The target is a DUF2853 family protein from Planctomycetia.

Target sequence: MDIEKYMANVKKYVPNPSEDAVESLANHLRLALANRDSAIVAASDPEELASIKRGYCSVNLDLTSEEADAAIAKVCKIMQGDKSKCRVTFYYLLAQESDTMSRVAG

Starting minibinder sequence: MEKFLKSLSEKEIKELFKFMLKNSEELKGHLKIVKRILDILLEPVEGMSGETRKLFKKTVLRFEDIEMKQN

Predicted starting complex, target first:
């Protein structure tokens, strides 16, 4: 897994990102990242955001429905200028904006 | 297994993804084989319809979230 490109992408939004968190996310998203359709978050697709809410946000970050909605909205705004939203970066920012990074970098 | 999976039609592959999604709870104990199947199908799926690629994406993400929870 080429973690360097994910570190570089996260650095576009986070000056000194946790290398452990980026590595953890890249490892857990290995198959998704190998596929162009799933390596990118289609933030304009409500079904995609709902899947992230019910999956990663709820299952892995242990967020309530309201916390997940707030985090997703914040990250979508942070990344709104990025036409190809890297899934590692999107998930990293979800943990950061919901104060749940300890669940990623553990 | 690889030769068998790569011989499947697009219709059969879509049904496989639907089966995996429907039975994700029962498949939690078998993540190694599930991920191996999805890895083998990465290349074949790239040449398929948008519907099939979307099912593949949903399936991959479902099982990776499950795996992350277990780790």
């Amino acid at each position: 897994m080429d973690i360097e490109k994910y570190m570089a992408n996260v650095k576009k939004y986070v000056p000194n990102p946790s290398e452990d968190a980026v590595e953890s996310l890249a490892n857990h998203l290995r198959l998704a990242l190998a596929n162009r359709d799933s390596a990118i978050v289609a933030a304009s697709d409500p079904e995609e955001l709902a899947s992230i809410k019910r999956g990663y946000c709820s299952v892995n970050l242990d967020l309530t429905s309201e916390e997940a909605d707030a985090a997703i909205a914040k990250v979508c705004k942070i990344m709104q200028g990025d036409k190809s939203k890297c899934r590692v970066t999107f998930y990293y920012l979800l943990a950061q904006e919901s104060d749940t990074m300890s669940r990623v970098a553990g | 297994m690889e030769k068998f999976l790569k011989s499947l039609s697009e219709k059969e592959i879509k049904e496989l993804f639907k089966f995996m999604l429907k039975n994700s709870e029962e498949l939690k104990g078998h993540l190694k084989i599930v991920k191996r199947i999805l890895d083998i199908l990465l290349e074949p799926v790239e040449g398929m319809s948008g519907e099939t690629r979307k099912l593949f994406k949903k399936t991959v993400l479902r099982f990776e979230d499950i795996e992350m929870k277990q780790n």

All structures and binding effects described here are computed predictions, and none has been measured.

## Mutant 1: L38M

L38, in the binder's third helix, rests against target L31. Replacing it with methionine leaves computed binding about the same. M38 only grazes L31, which suggests that close contact here matters little, and the starting design is retained.

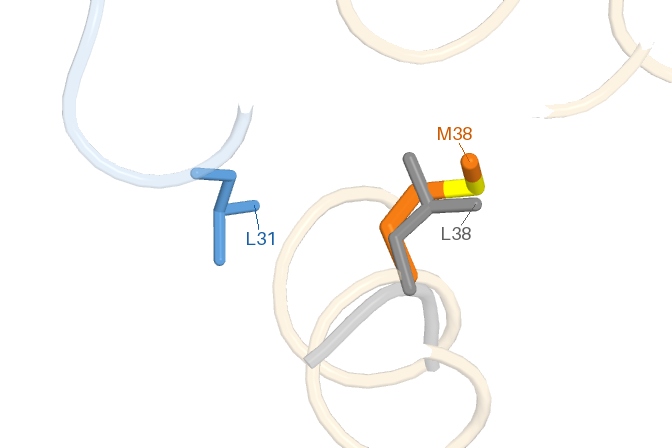
L38M beside target L31, with the old side chain in gray, the new one in orange and the target in blue. Dashes in these pictures mark polar contacts in a single prediction; a bond that most other predictions lack is treated as absent in the text.

## Mutant 2: K57R

In the binder's fourth helix, K57 contacts target D37 and S38, donates a hydrogen bond to the D37 backbone and forms a salt bridge with E48, all close to the target's positively charged R87. The K57R mutant is predicted to bind more weakly. Arginine keeps the salt bridge but loses the interactions with D37, so charge alone seems insufficient. Lysine's compact amino group probably fits this backbone site better, and it stays.

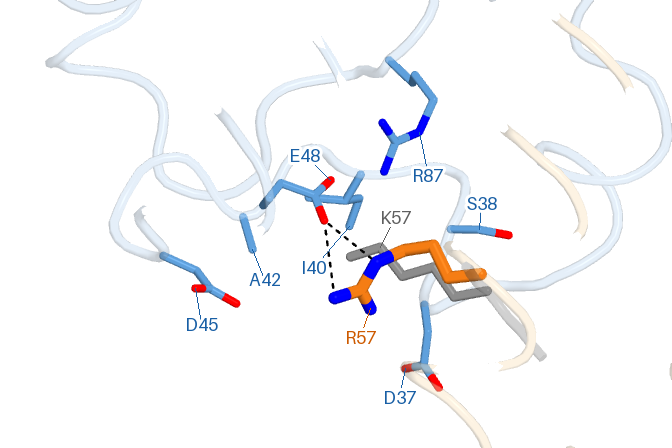
K57R among target residues including D37, S38, E48 and R87.

## Mutant 3: M68D

M68D changes a fourth-helix methionine that lies against target H28, Y56 and N60. The calculation strongly disfavors the edit, which is dropped. No reliable bound arrangement emerges, so new contacts cannot be assigned. A short, charged side chain is probably a poor substitute for a flexible, nonpolar one against these aromatic rings.

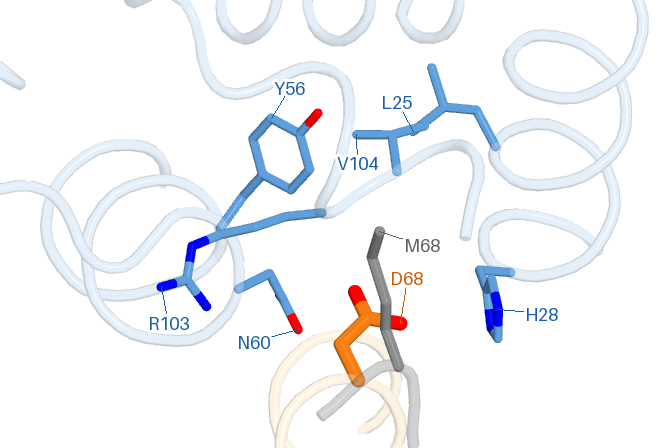
M68D overlaid on the earlier design's pose, near target H28, Y56, N60 and V104.

## Mutant 4: L42Q

Binder L42, in the third helix, touches target L31, A34 and N35. With glutamine in its place, computed binding goes down. Q42 gains a hydrogen bond to the N35 backbone but loses L31; elsewhere, binder F56 leaves N35 and binder K69 pairs with target D62. The new polar interactions apparently fail to repay the lost packing, and leucine is retained.

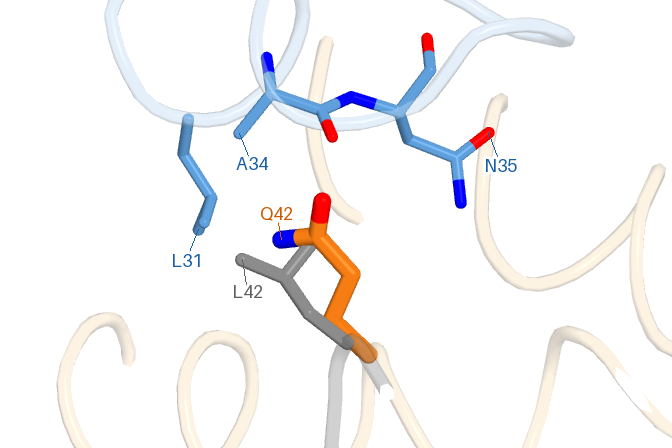
L42Q with target L31, A34 and N35.

## Mutant 5: E64D

E64, in the binder's fourth helix, contacts target H28, L29 and L31 and hydrogen bonds to the backbone of R30, L31 and A32. Shortening it to aspartate is expected to hurt greatly. D64 reaches only H28, through packing and a backbone hydrogen bond. Because the charge is unchanged, the likely cause is reach: glutamate's extra methylene delivers the carboxylate to the target's backbone amides. The edit is rejected.

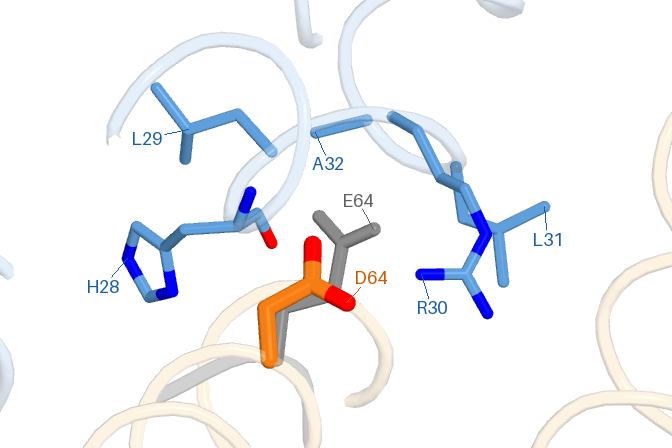
E64D beside the target segment from H28 to A32.

## Mutant 6: L42I and K69E

This mutant combines L42I, at the contact with target L31, A34 and N35, and K69E, at a fourth-helix residue touching target V59. It is predicted to bind more weakly and is set aside. I42 keeps only A34, E69 still meets V59, and binder D65 loses its packing against target Y56. Isoleucine's branching near the backbone may limit its reach, although the charge reversal could also contribute.

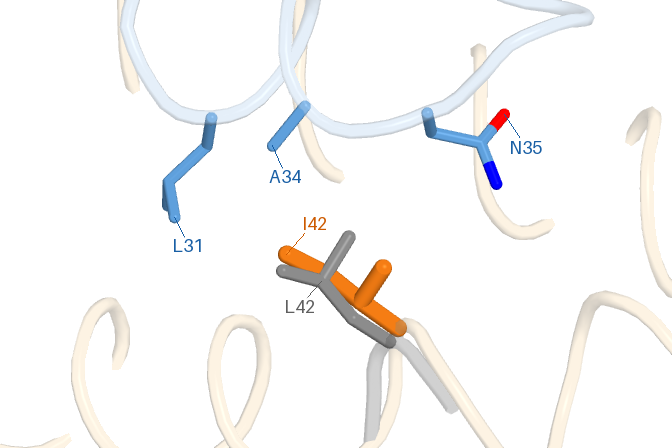
L42I with target L31, A34 and N35.

## Mutant 7: E26K and L42M

E26K alters a second-helix residue with no persistent target contact, while L42M alters the leucine lying against target L31, A34 and N35. Computed binding goes up, and this mutant becomes the best design so far. M42 preserves all of leucine's partners and K26 finds no steady partner, while binder L38 loses contact with L31. A flexible, nonpolar methionine may fit this surface better, but a contribution from the charge change at position 26 cannot be excluded.

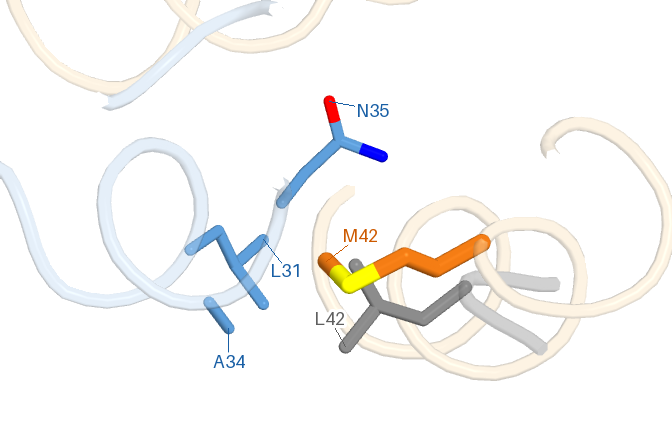
L42M against target L31, A34 and N35.

## Mutant 8: R53K and K69M

Both edits lie in the binder's fourth helix: R53K changes the arginine that leans on target D37 and forms a salt bridge with it, and K69M changes the lysine beside target V59. The pair is strongly disfavored by the calculation, and neither is kept. M69 still contacts V59, whereas K53 scarcely reaches D37. Loss of the salt bridge is the more evident explanation, though the edits are not tested separately.

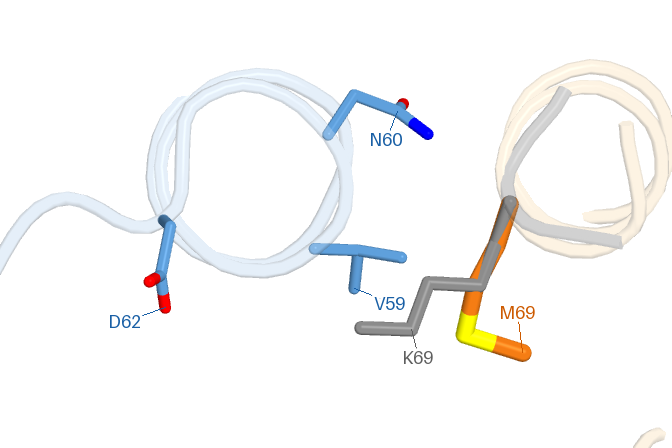
K69M near target V59, N60 and D62.

## Mutant 9: K35F and F56Y

Binder K35, in the third helix, touches target L31, and binder F56, in the fourth, touches target N35. Together, K35F and F56Y make little difference to predicted binding and are not adopted. The new rings make only glancing contacts, F35 with target R30 and L31, and Y56 with target L31 and N35. Binder E67 gains a salt bridge to R30 and binder M68 reaches target V104, while binder D39 loses L31. These gains and losses may cancel.

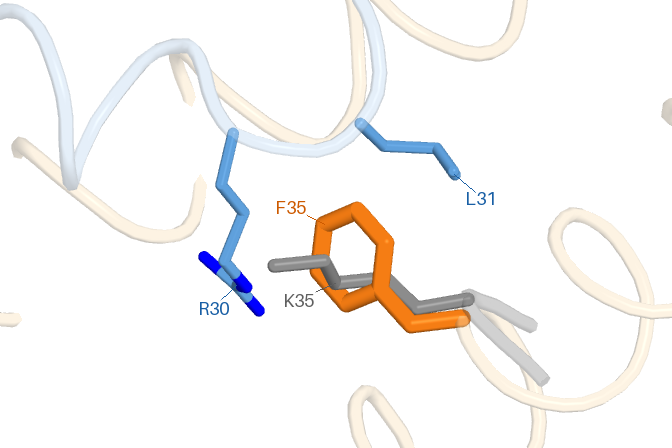
K35F beside target R30 and L31.

## Mutant 10: L8M

L8M changes a binder loop residue that has no lasting contact with the target. The calculation shows no clear preference, so leucine stays. M8 also lacks a steady partner, as expected for a position away from the interface. Contact between binder M68 and target V104 appears again, without evident benefit.

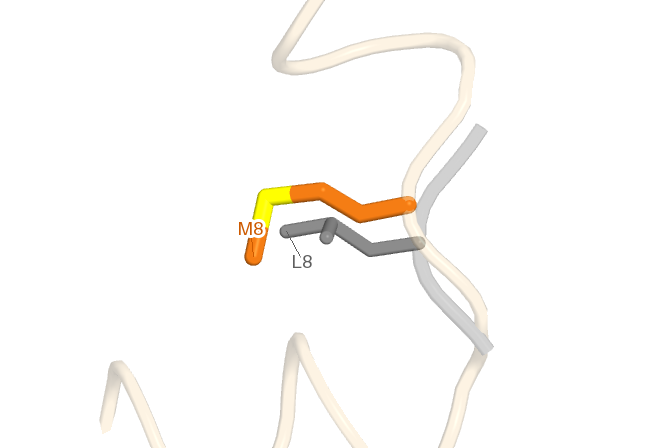
L8M, with no target residue near enough to be shown.

## Mutant 11: E46D

E46, in the binder's third helix, only brushes target N35. The E46D edit is expected neither to help nor to hurt, and is not carried forward. D46 sits near the like charge of target D37, but any repulsion seems small, perhaps because water screens it at the edge of the interface.

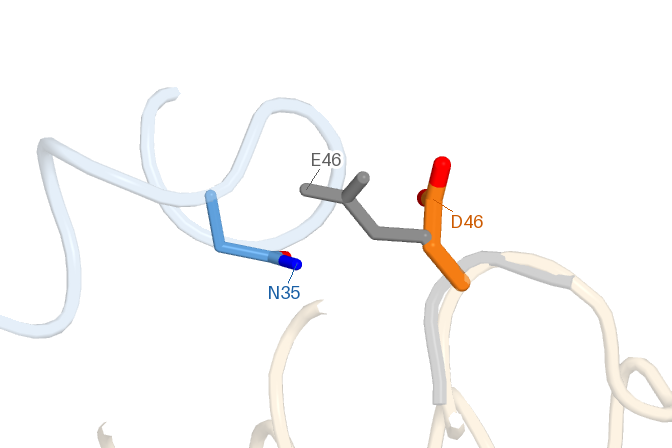
E46D near target N35.

## Mutant 12: F56Y and E64I

F56Y, at the contact with target N35, is now paired with E64I, which replaces the glutamate bonded to the backbone of target R30, L31 and A32. Computed binding falls sharply, and the mutant is discarded. I64 touches target L29 and A32, but its side chain cannot form hydrogen bonds. Binder Y56 skims L31 and N35, and binder D65 loses a hydrogen bond to target H28 and packing against target Y56. Since F56Y is tolerated in mutant 9, E64I is the likelier cause.

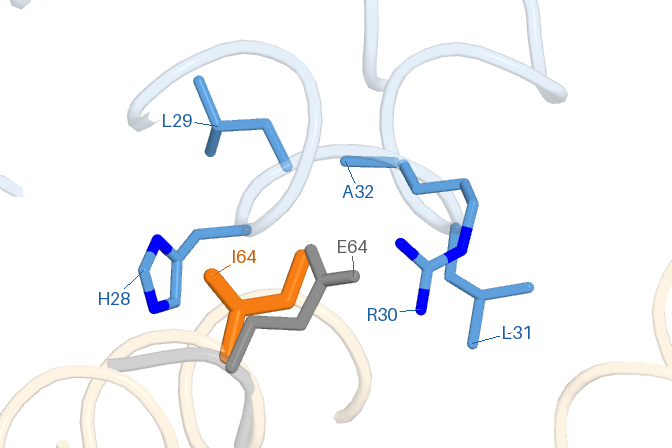
E64I beside target H28, L29, R30, L31 and A32.

## Mutant 13: K35L

K35L replaces the binder lysine that rests on target L31. The mutant is predicted to bind more tightly and becomes the best design so far, adding K35L to E26K and L42M. L35 maintains the L31 contact, and binder E67 forms a salt bridge with target R30. That bridge also appears in mutant 9 without a net gain, so it may not be the whole explanation. Leucine plausibly offers L31 a nonpolar partner without lysine's charge or phenylalanine's bulky ring.

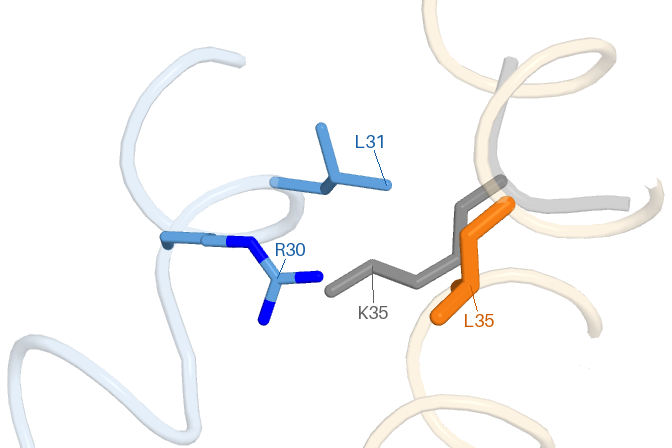
K35L beside target R30 and L31.

## Mutant 14: K57Q and E64I

K57Q replaces the lysine that links target E48 and the D37 backbone, and E64I again replaces the glutamate bonded to the target backbone from R30 to A32. The combination is expected to hurt severely and is not kept. Q57 retains only target S38, and I64 only target L29. The binder shifts, separating its F56 from target N35 and breaking the hydrogen bond from its D65 to target H28. Removing both polar anchors probably explains the result, though their shares are unknown.

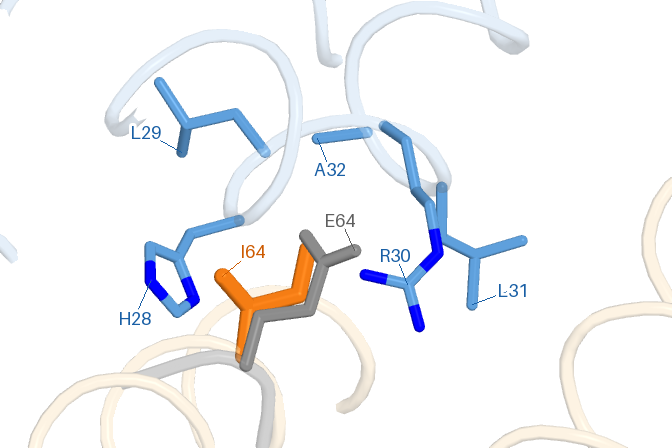
E64I with the target stretch from H28 to A32.

## Mutant 15: L61F

In the best design so far, fourth-helix L61 sits against target A32 and R87. Phenylalanine at this position is predicted to bind much more weakly, so leucine remains. F61 keeps both partners and adds target S38, but binder D65 loses its packing against target Y56. Binder K58 also moves away from the like charge of target R54. These contacts do not readily explain so large a loss; the ring may be too bulky for the helix to seat well.

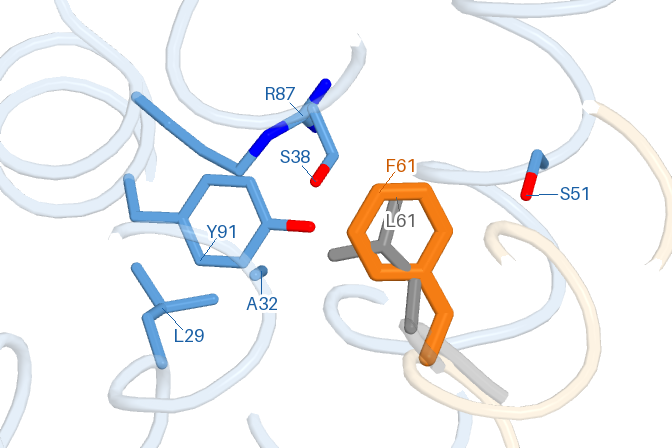
L61F among target residues including A32, S38, R87 and Y91.

## Mutant 16: D65T

D65, in the binder's fourth helix, contacts target H28, G55 and Y56, with a hydrogen bond to H28 and backbone-mediated ones to Y56 and N60. The calculation favors D65T, making this mutant the best design so far. T65 lies against target G55 and V59 and keeps the bond to N60. Binder N71 now reaches H28, while binder E64 loses its backbone hydrogen bond to that residue. Threonine may compensate for the lost bonds by offering V59 a methyl group and avoiding the cost of partly burying a charge.

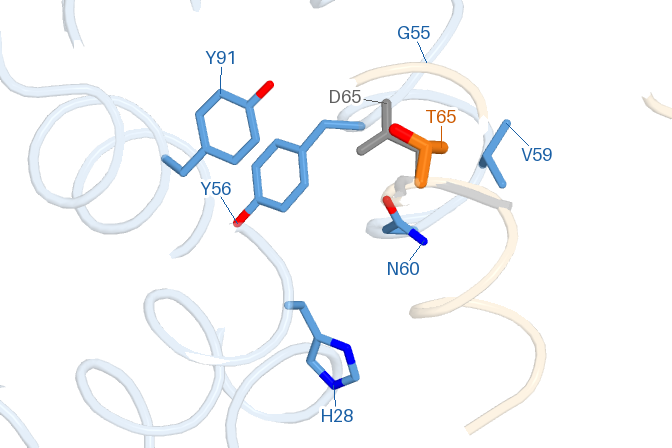
D65T near target H28, G55, Y56, V59 and N60.

## Mutant 17: E67S

E67S replaces the fourth-helix glutamate that forms a salt bridge with target R30. Computed binding is essentially unchanged, and glutamate is retained. S67 makes only faint contact with target H28, to which binder N71 gains a hydrogen bond. Either the salt bridge contributes little or the new bond offsets its loss.

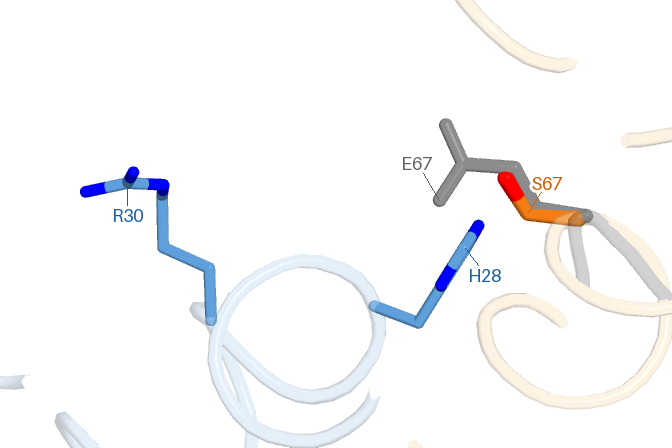
E67S with target H28 and R30.

## Mutant 18: F56Y and E64D

F56Y changes the ring beside target N35, and E64D shortens the glutamate that reaches the backbone of target R30, L31 and A32. This mutant is predicted to bind far more weakly and is rejected. Binder Y56 hardly meets N35, and D64 contacts only target H28. The result echoes E64D alone, again pointing to the lost backbone hydrogen bonds.

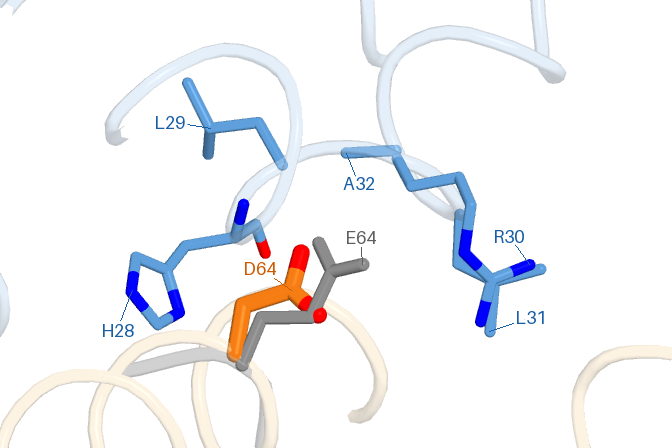
E64D alongside target residues H28 to A32.

## Mutant 19: E67P

E67P places proline at the binder position paired with target R30. Computed binding drops steeply, and the edit is not kept. The prediction yields no dependable placement of the binder. Since serine is tolerated here, loss of the salt bridge is unlikely to be the cause. More probably proline, which lacks a backbone amide hydrogen, distorts the helix carrying E64 and M68.

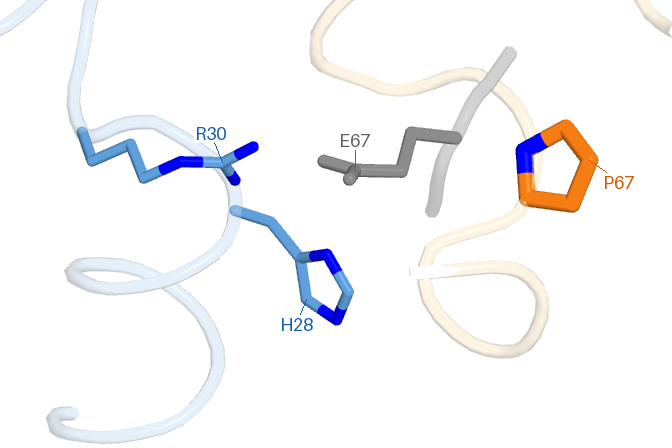
E67P superimposed on the earlier design's pose, near target H28 and R30.

## The final design

The best design overall is mutant 16, which carries E26K, K35L, L42M and D65T. It is predicted to bind much more tightly than the starting design, and its interface is modelled with confidence.

Final sequence: MEKFLKSLSEKEIKELFKFMLKNSEKLKGHLKIVLRILDILMEPVEGMSGETRKLFKKTVLRFETIEMKQN

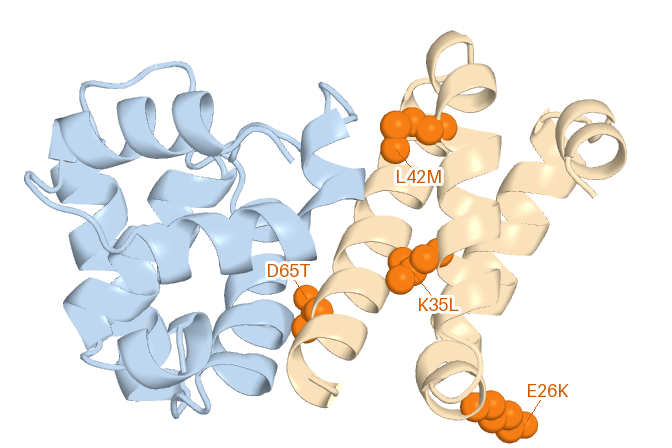
The final complex, with the target in pale blue, the binder in pale orange and the side chains that differ from the start as orange spheres.

## What the target wants from a binder

The predictions favor an intact fourth helix with precisely placed polar side chains. The clearest preference is for glutamate at binder position 64, long enough to hydrogen bond to the target backbone from R30 to A32. Lysine at 57 links target E48 with the D37 backbone, and arginine at 53 appears to suit target D37, although that evidence comes from a paired edit.

Around these anchors, the calculation favors uncharged side chains of moderate size. On the third helix, these are leucine at 35 against target L31 and methionine at 42, adopted together with E26K, across target L31, A34 and N35. On the fourth, they are leucine at 61 beside target R87, threonine at 65 against target G55 and V59, and methionine at 68 against target H28, Y56, N60 and V104.

The substitutions tried at binder positions 8, 38 and 46, and serine at 67, have little predicted effect. The predictions argue against shortening or removing the carboxylate side chain at 64, and against arginine at 57, glutamine at 42, phenylalanine at 61, aspartate at 68 and proline at 67.